The target was a SnoaL-like domain-containing protein from Muriicola.

Target sequence: METIEHVITLEKEALNQWSKANPLGYGIHAHKDQIYFDNLGAQDQIEGKEKIGEYVKETFAQLQPHNYELVGLKARQYGDVVILSYRYHPTMPDGSPSAQWAATVVYALIDSKWQLVHASWVMLKPPGMG

Starting antibody Fv, numbered sequentially along each chain: VH: QVQLVQSGAEVKKPGASVKVSCKASGYTFLIFYMHWVRQAPGQGLEWMGWIFPYDGSTNYTQMFQGRVTMTRDTSISTAYMEVSRLRSDDTAVYYCARGPSIFGLSLKNEVWGKGTTVTVSS VL: QSALTQPPSASGSPGQSVTISCTGTSSDVGYGNYLSWYQQHPGKAPKLMIYEVSKRPSGVPDRFSGSKSGNTASLTVSGLQAEDEADYYCSSLTEKFILVFGGGTKLTVL

All structures and binding effects described here were computed, and none was measured.

## Mutant 1: heavy 30 and 52

Heavy L30R in CDR-H1 and heavy F52I in CDR-H2 gave a mutant inferior by the score to the parent sequence, at this stage the starting design. Heavy L30 had only grazed target L40 and G41, whereas arginine lay against L40 and hydrogen-bonded to the N39 backbone. Isoleucine reached target M129 but gave up the phenylalanine's contacts with M123 and P126. The binder also adopted a different pose, so the new hydrogen bond could not be weighed separately against the lost packing.

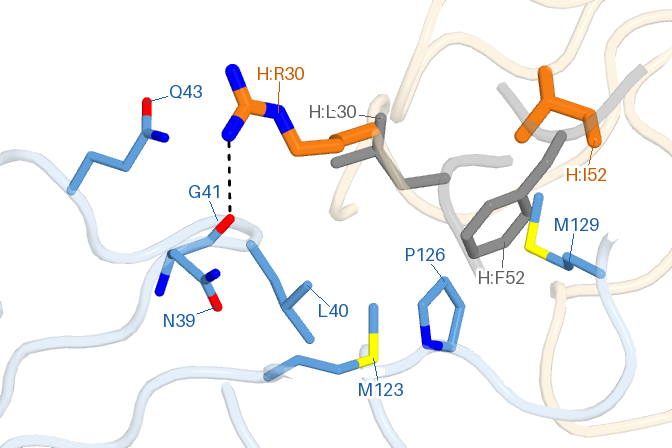
Heavy L30R and F52I near target N39, L40, M123, P126 and M129, with old side chains gray, new ones orange and target residues blue. Each close-up shows one of several predicted models, with close polar atoms joined by dashes; the text goes by what most predictions agree on, which may be fewer bonds.

## Mutant 2: heavy 102, 103 and 106

The CDR-H3 edits heavy I102F, F103S and S106N were together far inferior by the score, and no reliable pose emerged. In the parent sequence, heavy I102 rested on target W101, M123 and P127 while its backbone hydrogen-bonded to S98 and A99. Heavy F103 sat against target W18, F60, Q62 and L63, and heavy S106 merely brushed Q64. Enlarging one hydrophobic side chain while stripping down its neighbor probably spoiled the fit of the loop.

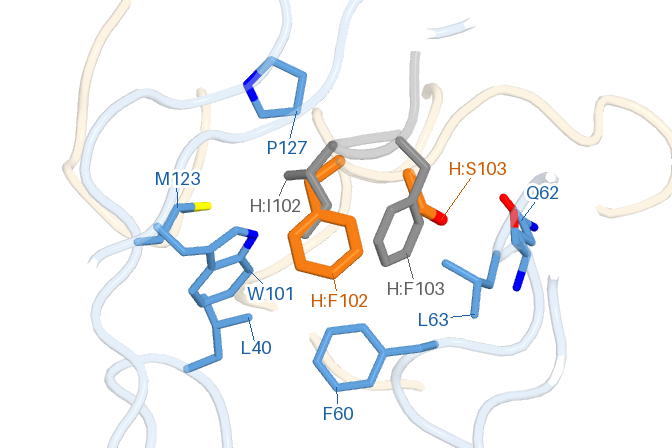
Heavy I102F and F103S with target F60, L63, W101 and M123.

## Mutant 3: heavy 30, 33 and 57

With heavy L30I, Y33R and S57N, the mutant was level with the parent sequence by the score and was not kept. Isoleucine settled on target L40, and asparagine touched M129 as serine had. Arginine preserved the tyrosine's hydrogen bond to the target P127 backbone, though not its packing. Heavy Y54 gained target P126 but loosened its hold on N39, and heavy F52 left M123. Gains and losses may have cancelled.

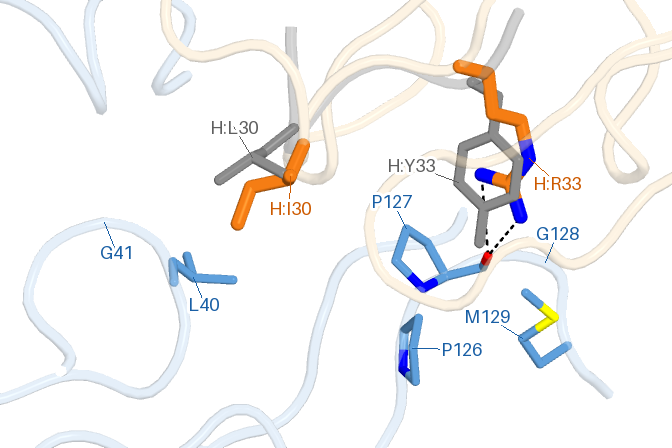
Heavy Y33R and L30I with target L40, P126 and P127.

## Mutant 4: heavy 103 and light 95

Heavy F103R with light E95Q proved far inferior by the score, leaving the complex without a dependable model. Light E95, in CDR-L3, had been only marginally in contact with target P97 and G128. The heavy-chain edit was therefore the likelier cause, since it offered a charged group to the greasy surface of target W18, F60 and L63.

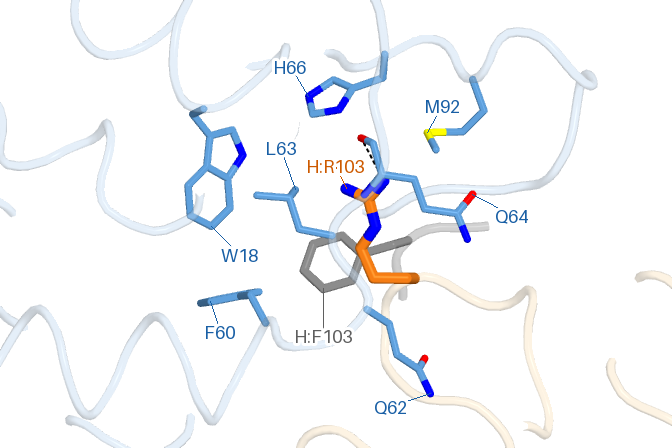
Heavy F103R with target W18, F60, Q62 and L63.

## Mutant 5: heavy 32 and 103

Pairing heavy F32L with heavy F103Y made the design far inferior by the score. Leucine retained the contact with target Q62. Tyrosine still met target W18, F60 and L63 but lost Q62. Nearby, heavy I102 gained packing on target A99 and heavy G104 a backbone hydrogen bond to P97, while heavy Y54 lost its bond to the N39 backbone. The added hydroxyl may have been hard to accommodate in nonpolar surroundings.

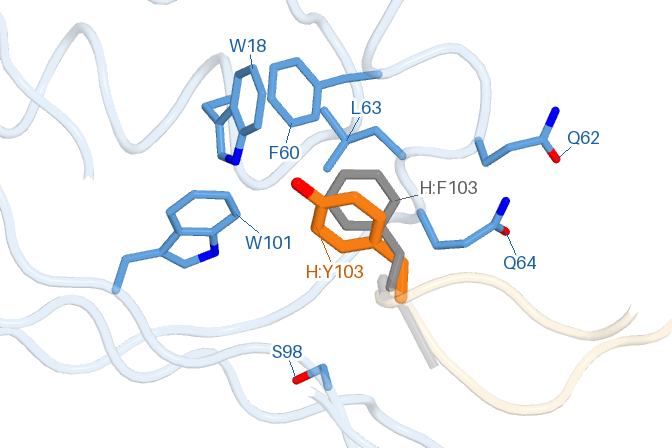
Heavy F103Y with target W18, F60, Q62 and L63.

## Mutant 6: heavy 55, light 32 and 93

Heavy D55N, light G32L and light L93I produced a mutant superior by the score, which became the parent sequence. None of the original residues had touched the target consistently, nor did the new light-chain residues. Heavy N55 just reached target P126 and M129, and heavy F52 added contact with M129. Removing a charge beside this nonpolar loop may have helped, but the contacts explained little.

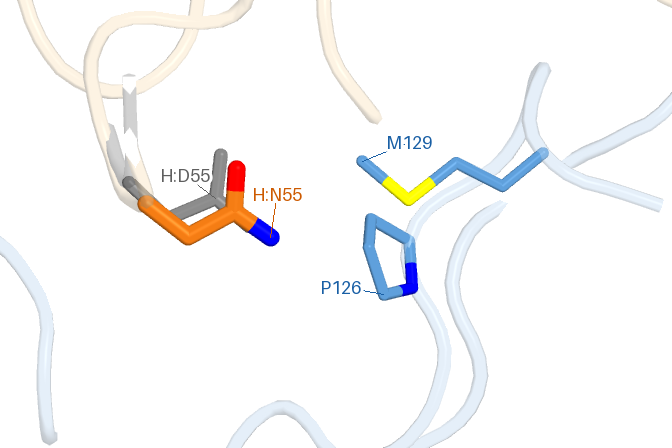
Heavy D55N with target P126 and M129.

## Mutant 7: heavy 108 and light 96

The combination of heavy K108Y and light K96Q was inferior by the score. Tyrosine made a faint new contact with target Q62, and glutamine lost the lysine's faint one with G128. The pose shifted, bringing heavy T28 onto target L40, heavy Y54 onto P126 and the heavy S101 backbone into a hydrogen bond with Q62. However, heavy F32 left target Q62 and heavy Y33 lost P127 entirely. Peripheral edits thus seemed able to disturb established contacts elsewhere.

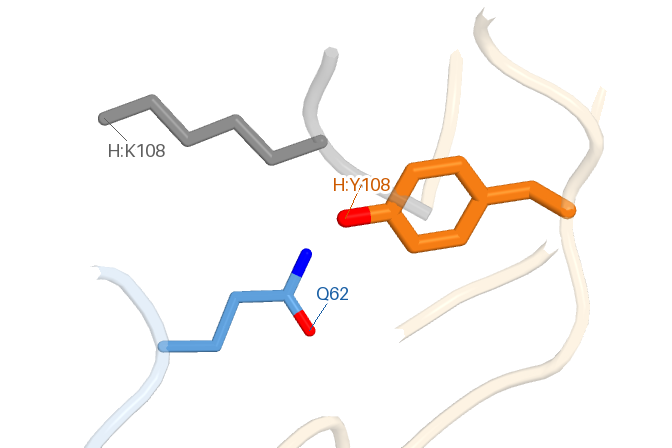
Heavy K108Y with target Q62, the old binder laid onto the new pose.

## Mutant 8: heavy 33 and 103

Heavy Y33F and F103Y together were inferior by the score, and by a wide margin. Lacking a hydroxyl, heavy F33 packed against target P127 and M129 but could not hydrogen-bond to the P127 backbone. Heavy Y103 kept target F60 and L63 while losing W18 and Q62. The result deepened the suspicion of tyrosine at heavy 103, although the missing hydrogen bond could also have contributed.

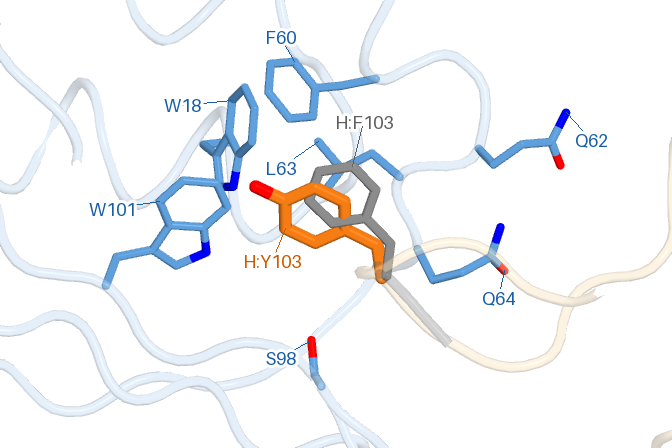
Heavy F103Y with target W18, F60, Q62 and L63.

## Mutant 9: heavy 33 and light 34

Replacing two tyrosines, through heavy Y33E and light Y34L, left the mutant far inferior by the score. Glutamate, which normally cannot donate a hydrogen bond, lost the link to the target P127 backbone and hardly touched that residue. Leucine in CDR-L1 gave up the tyrosine's hydrogen bond and packing with target D94. Heavy F52, heavy L105 and light F97 also lost contacts, which new ones from heavy W50 to target G128 and light L32 to S96 apparently did not offset.

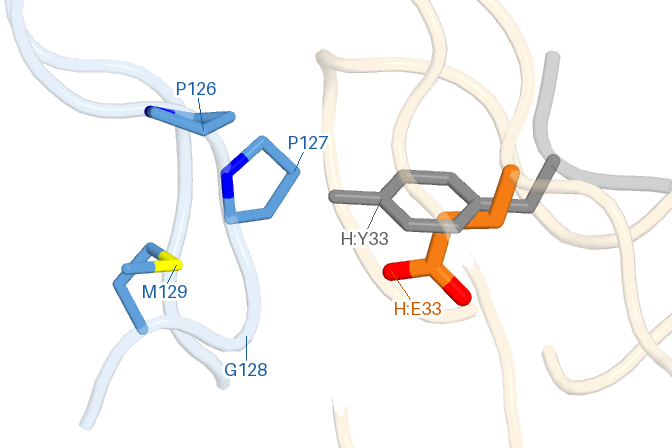
Heavy Y33E with target P126, P127, G128 and M129.

## Mutant 10: heavy 54 and 105

Heavy Y54F with heavy L105P was superior by the score, and both edits entered the parent sequence. Phenylalanine kept the ring's packing on target N39, L40 and M123, so the tyrosine's hydrogen bond to N39 appeared dispensable. Proline stayed on target S96 but dropped the leucine's contact with P97. It may have stiffened CDR-H3 in a suitable shape, though neither edit was tested alone.

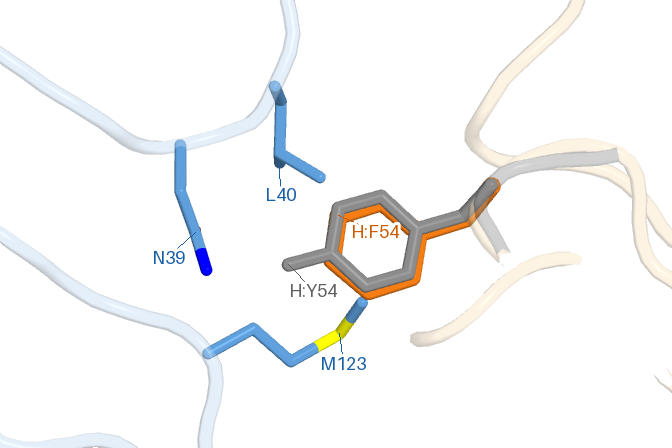
Heavy Y54F with target N39, L40 and M123.

## Mutant 11: heavy 57 and 100

After heavy S57G and P100S, the design was about equal to the parent sequence by the score, and the edits were set aside. Glycine weakened the serine's contact with target M129, while heavy 100 made no lasting contact with either side chain. As in mutant 3, heavy 57 looked tolerant of change.

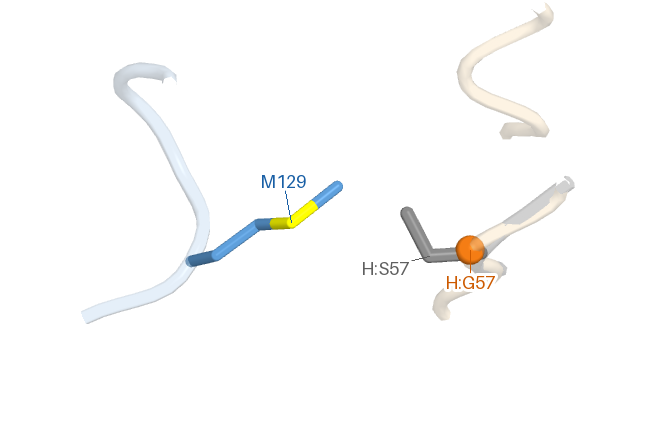
Heavy S57G with target M129.

## Mutant 12: heavy 101 and light 35

The mutant bearing heavy S101N and light L35V was superior by the score and replaced the parent sequence. Serine had packed on target Q62, whereas asparagine only skimmed Q62 and P127. Light 35 remained out of steady contact. Light L32 and Y34 took over from light Y31 on target S96, while heavy I31 left T59 and heavy I102 left P127. A subtle resettling of the loops was possible, but the contacts gave no clear reason for the gain.

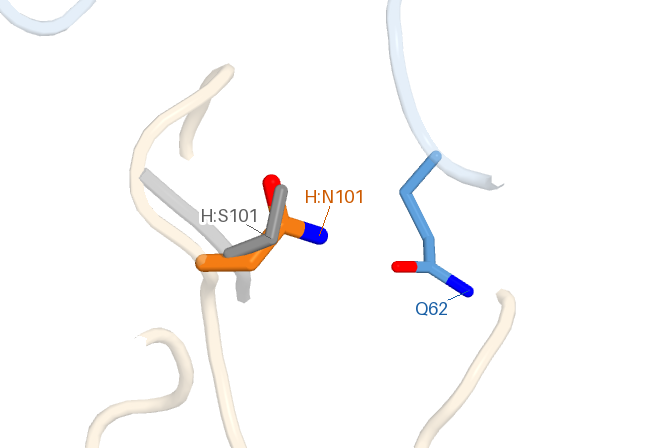
Heavy S101N with target Q62.

## Mutant 13: heavy 54 and light 31

By the score, heavy F54L with light Y31I was far inferior. Leucine held target L40 and M123 but no longer reached N39. Isoleucine lost the tyrosine's slight contacts with target S96 and P97, and light L32 also came off S96. Since both tyrosine and phenylalanine had covered target N39, a broad ring probably suited heavy 54 better than a branched chain, though the light-chain losses may have shared the cost.

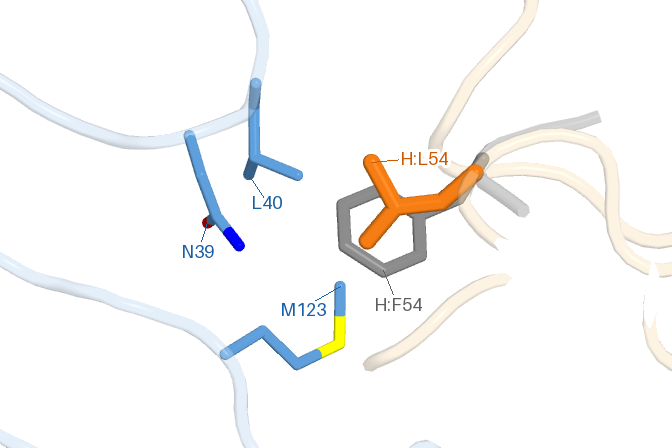
Heavy F54L with target N39, L40 and M123.

## Mutant 14: light 31, 32 and 34

The CDR-L1 edits light Y31R, L32G and Y34F gave a mutant inferior by the score. Arginine found no stable partner in place of the tyrosine's weak contacts, and glycine removed the leucine's packing on target D94 and S96. Phenylalanine could not hydrogen-bond to target D94 and only grazed it and S96. CDR-L1 had largely let go of this target loop, a plausible source of the decline.

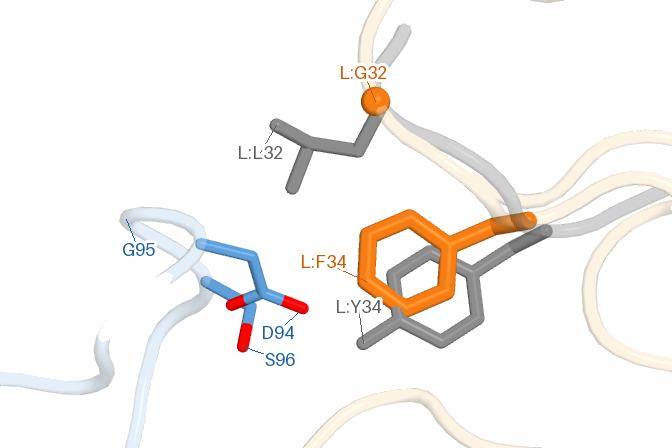
Light Y34F and L32G with target D94, G95 and S96.

## The resulting design

Mutant 12 was the best overall, far superior by the score to the starting design and with a confidently predicted interface. It carried heavy Y54F, D55N, S101N and L105P, and light G32L, L35V and L93I.

Final sequence: VH: QVQLVQSGAEVKKPGASVKVSCKASGYTFLIFYMHWVRQAPGQGLEWMGWIFPFNGSTNYTQMFQGRVTMTRDTSISTAYMEVSRLRSDDTAVYYCARGPNIFGPSLKNEVWGKGTTVTVSS VL: QSALTQPPSASGSPGQSVTISCTGTSSDVGYLNYVSWYQQHPGKAPKLMIYEVSKRPSGVPDRFSGSKSGNTASLTVSGLQAEDEADYYCSSITEKFILVFGGGTKLTVL

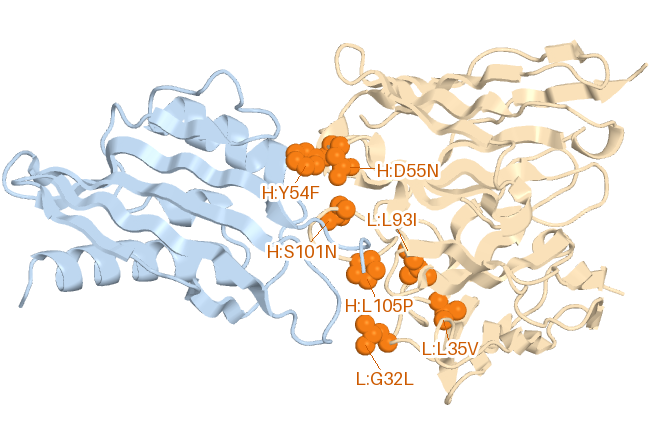
The whole final complex, with the target pale blue, the binder pale orange and side chains that differ from the start as orange spheres.

The predictions favored a largely hydrophobic interface built around CDR-H3. Heavy F103 lay against target W18, F60, Q62 and L63, and heavy I102 against W101 and M123, with its backbone bonded to S98 and A99. Aromatic rings were preferred at heavy 52, over target M123, P126 and M129, and at heavy 54, over N39, L40 and M123, where no hydroxyl was needed.

The predictions also favored hydrogen-bond donors at heavy 33, for the target P127 backbone, and at light 34, for target D94. Tyrosine served at both, and arginine appeared tolerable at heavy 33. Light L32 and heavy P105 added nonpolar cover at target S96, while heavy 57 and 100 seemed permissive.

Because the edits always came in groups, each preference remained an inference. The changes to avoid, as predicted, were serine, arginine or tyrosine at heavy 103, loss of the ring at heavy 52 or 54, and loss of the donor at heavy 33 or light 34.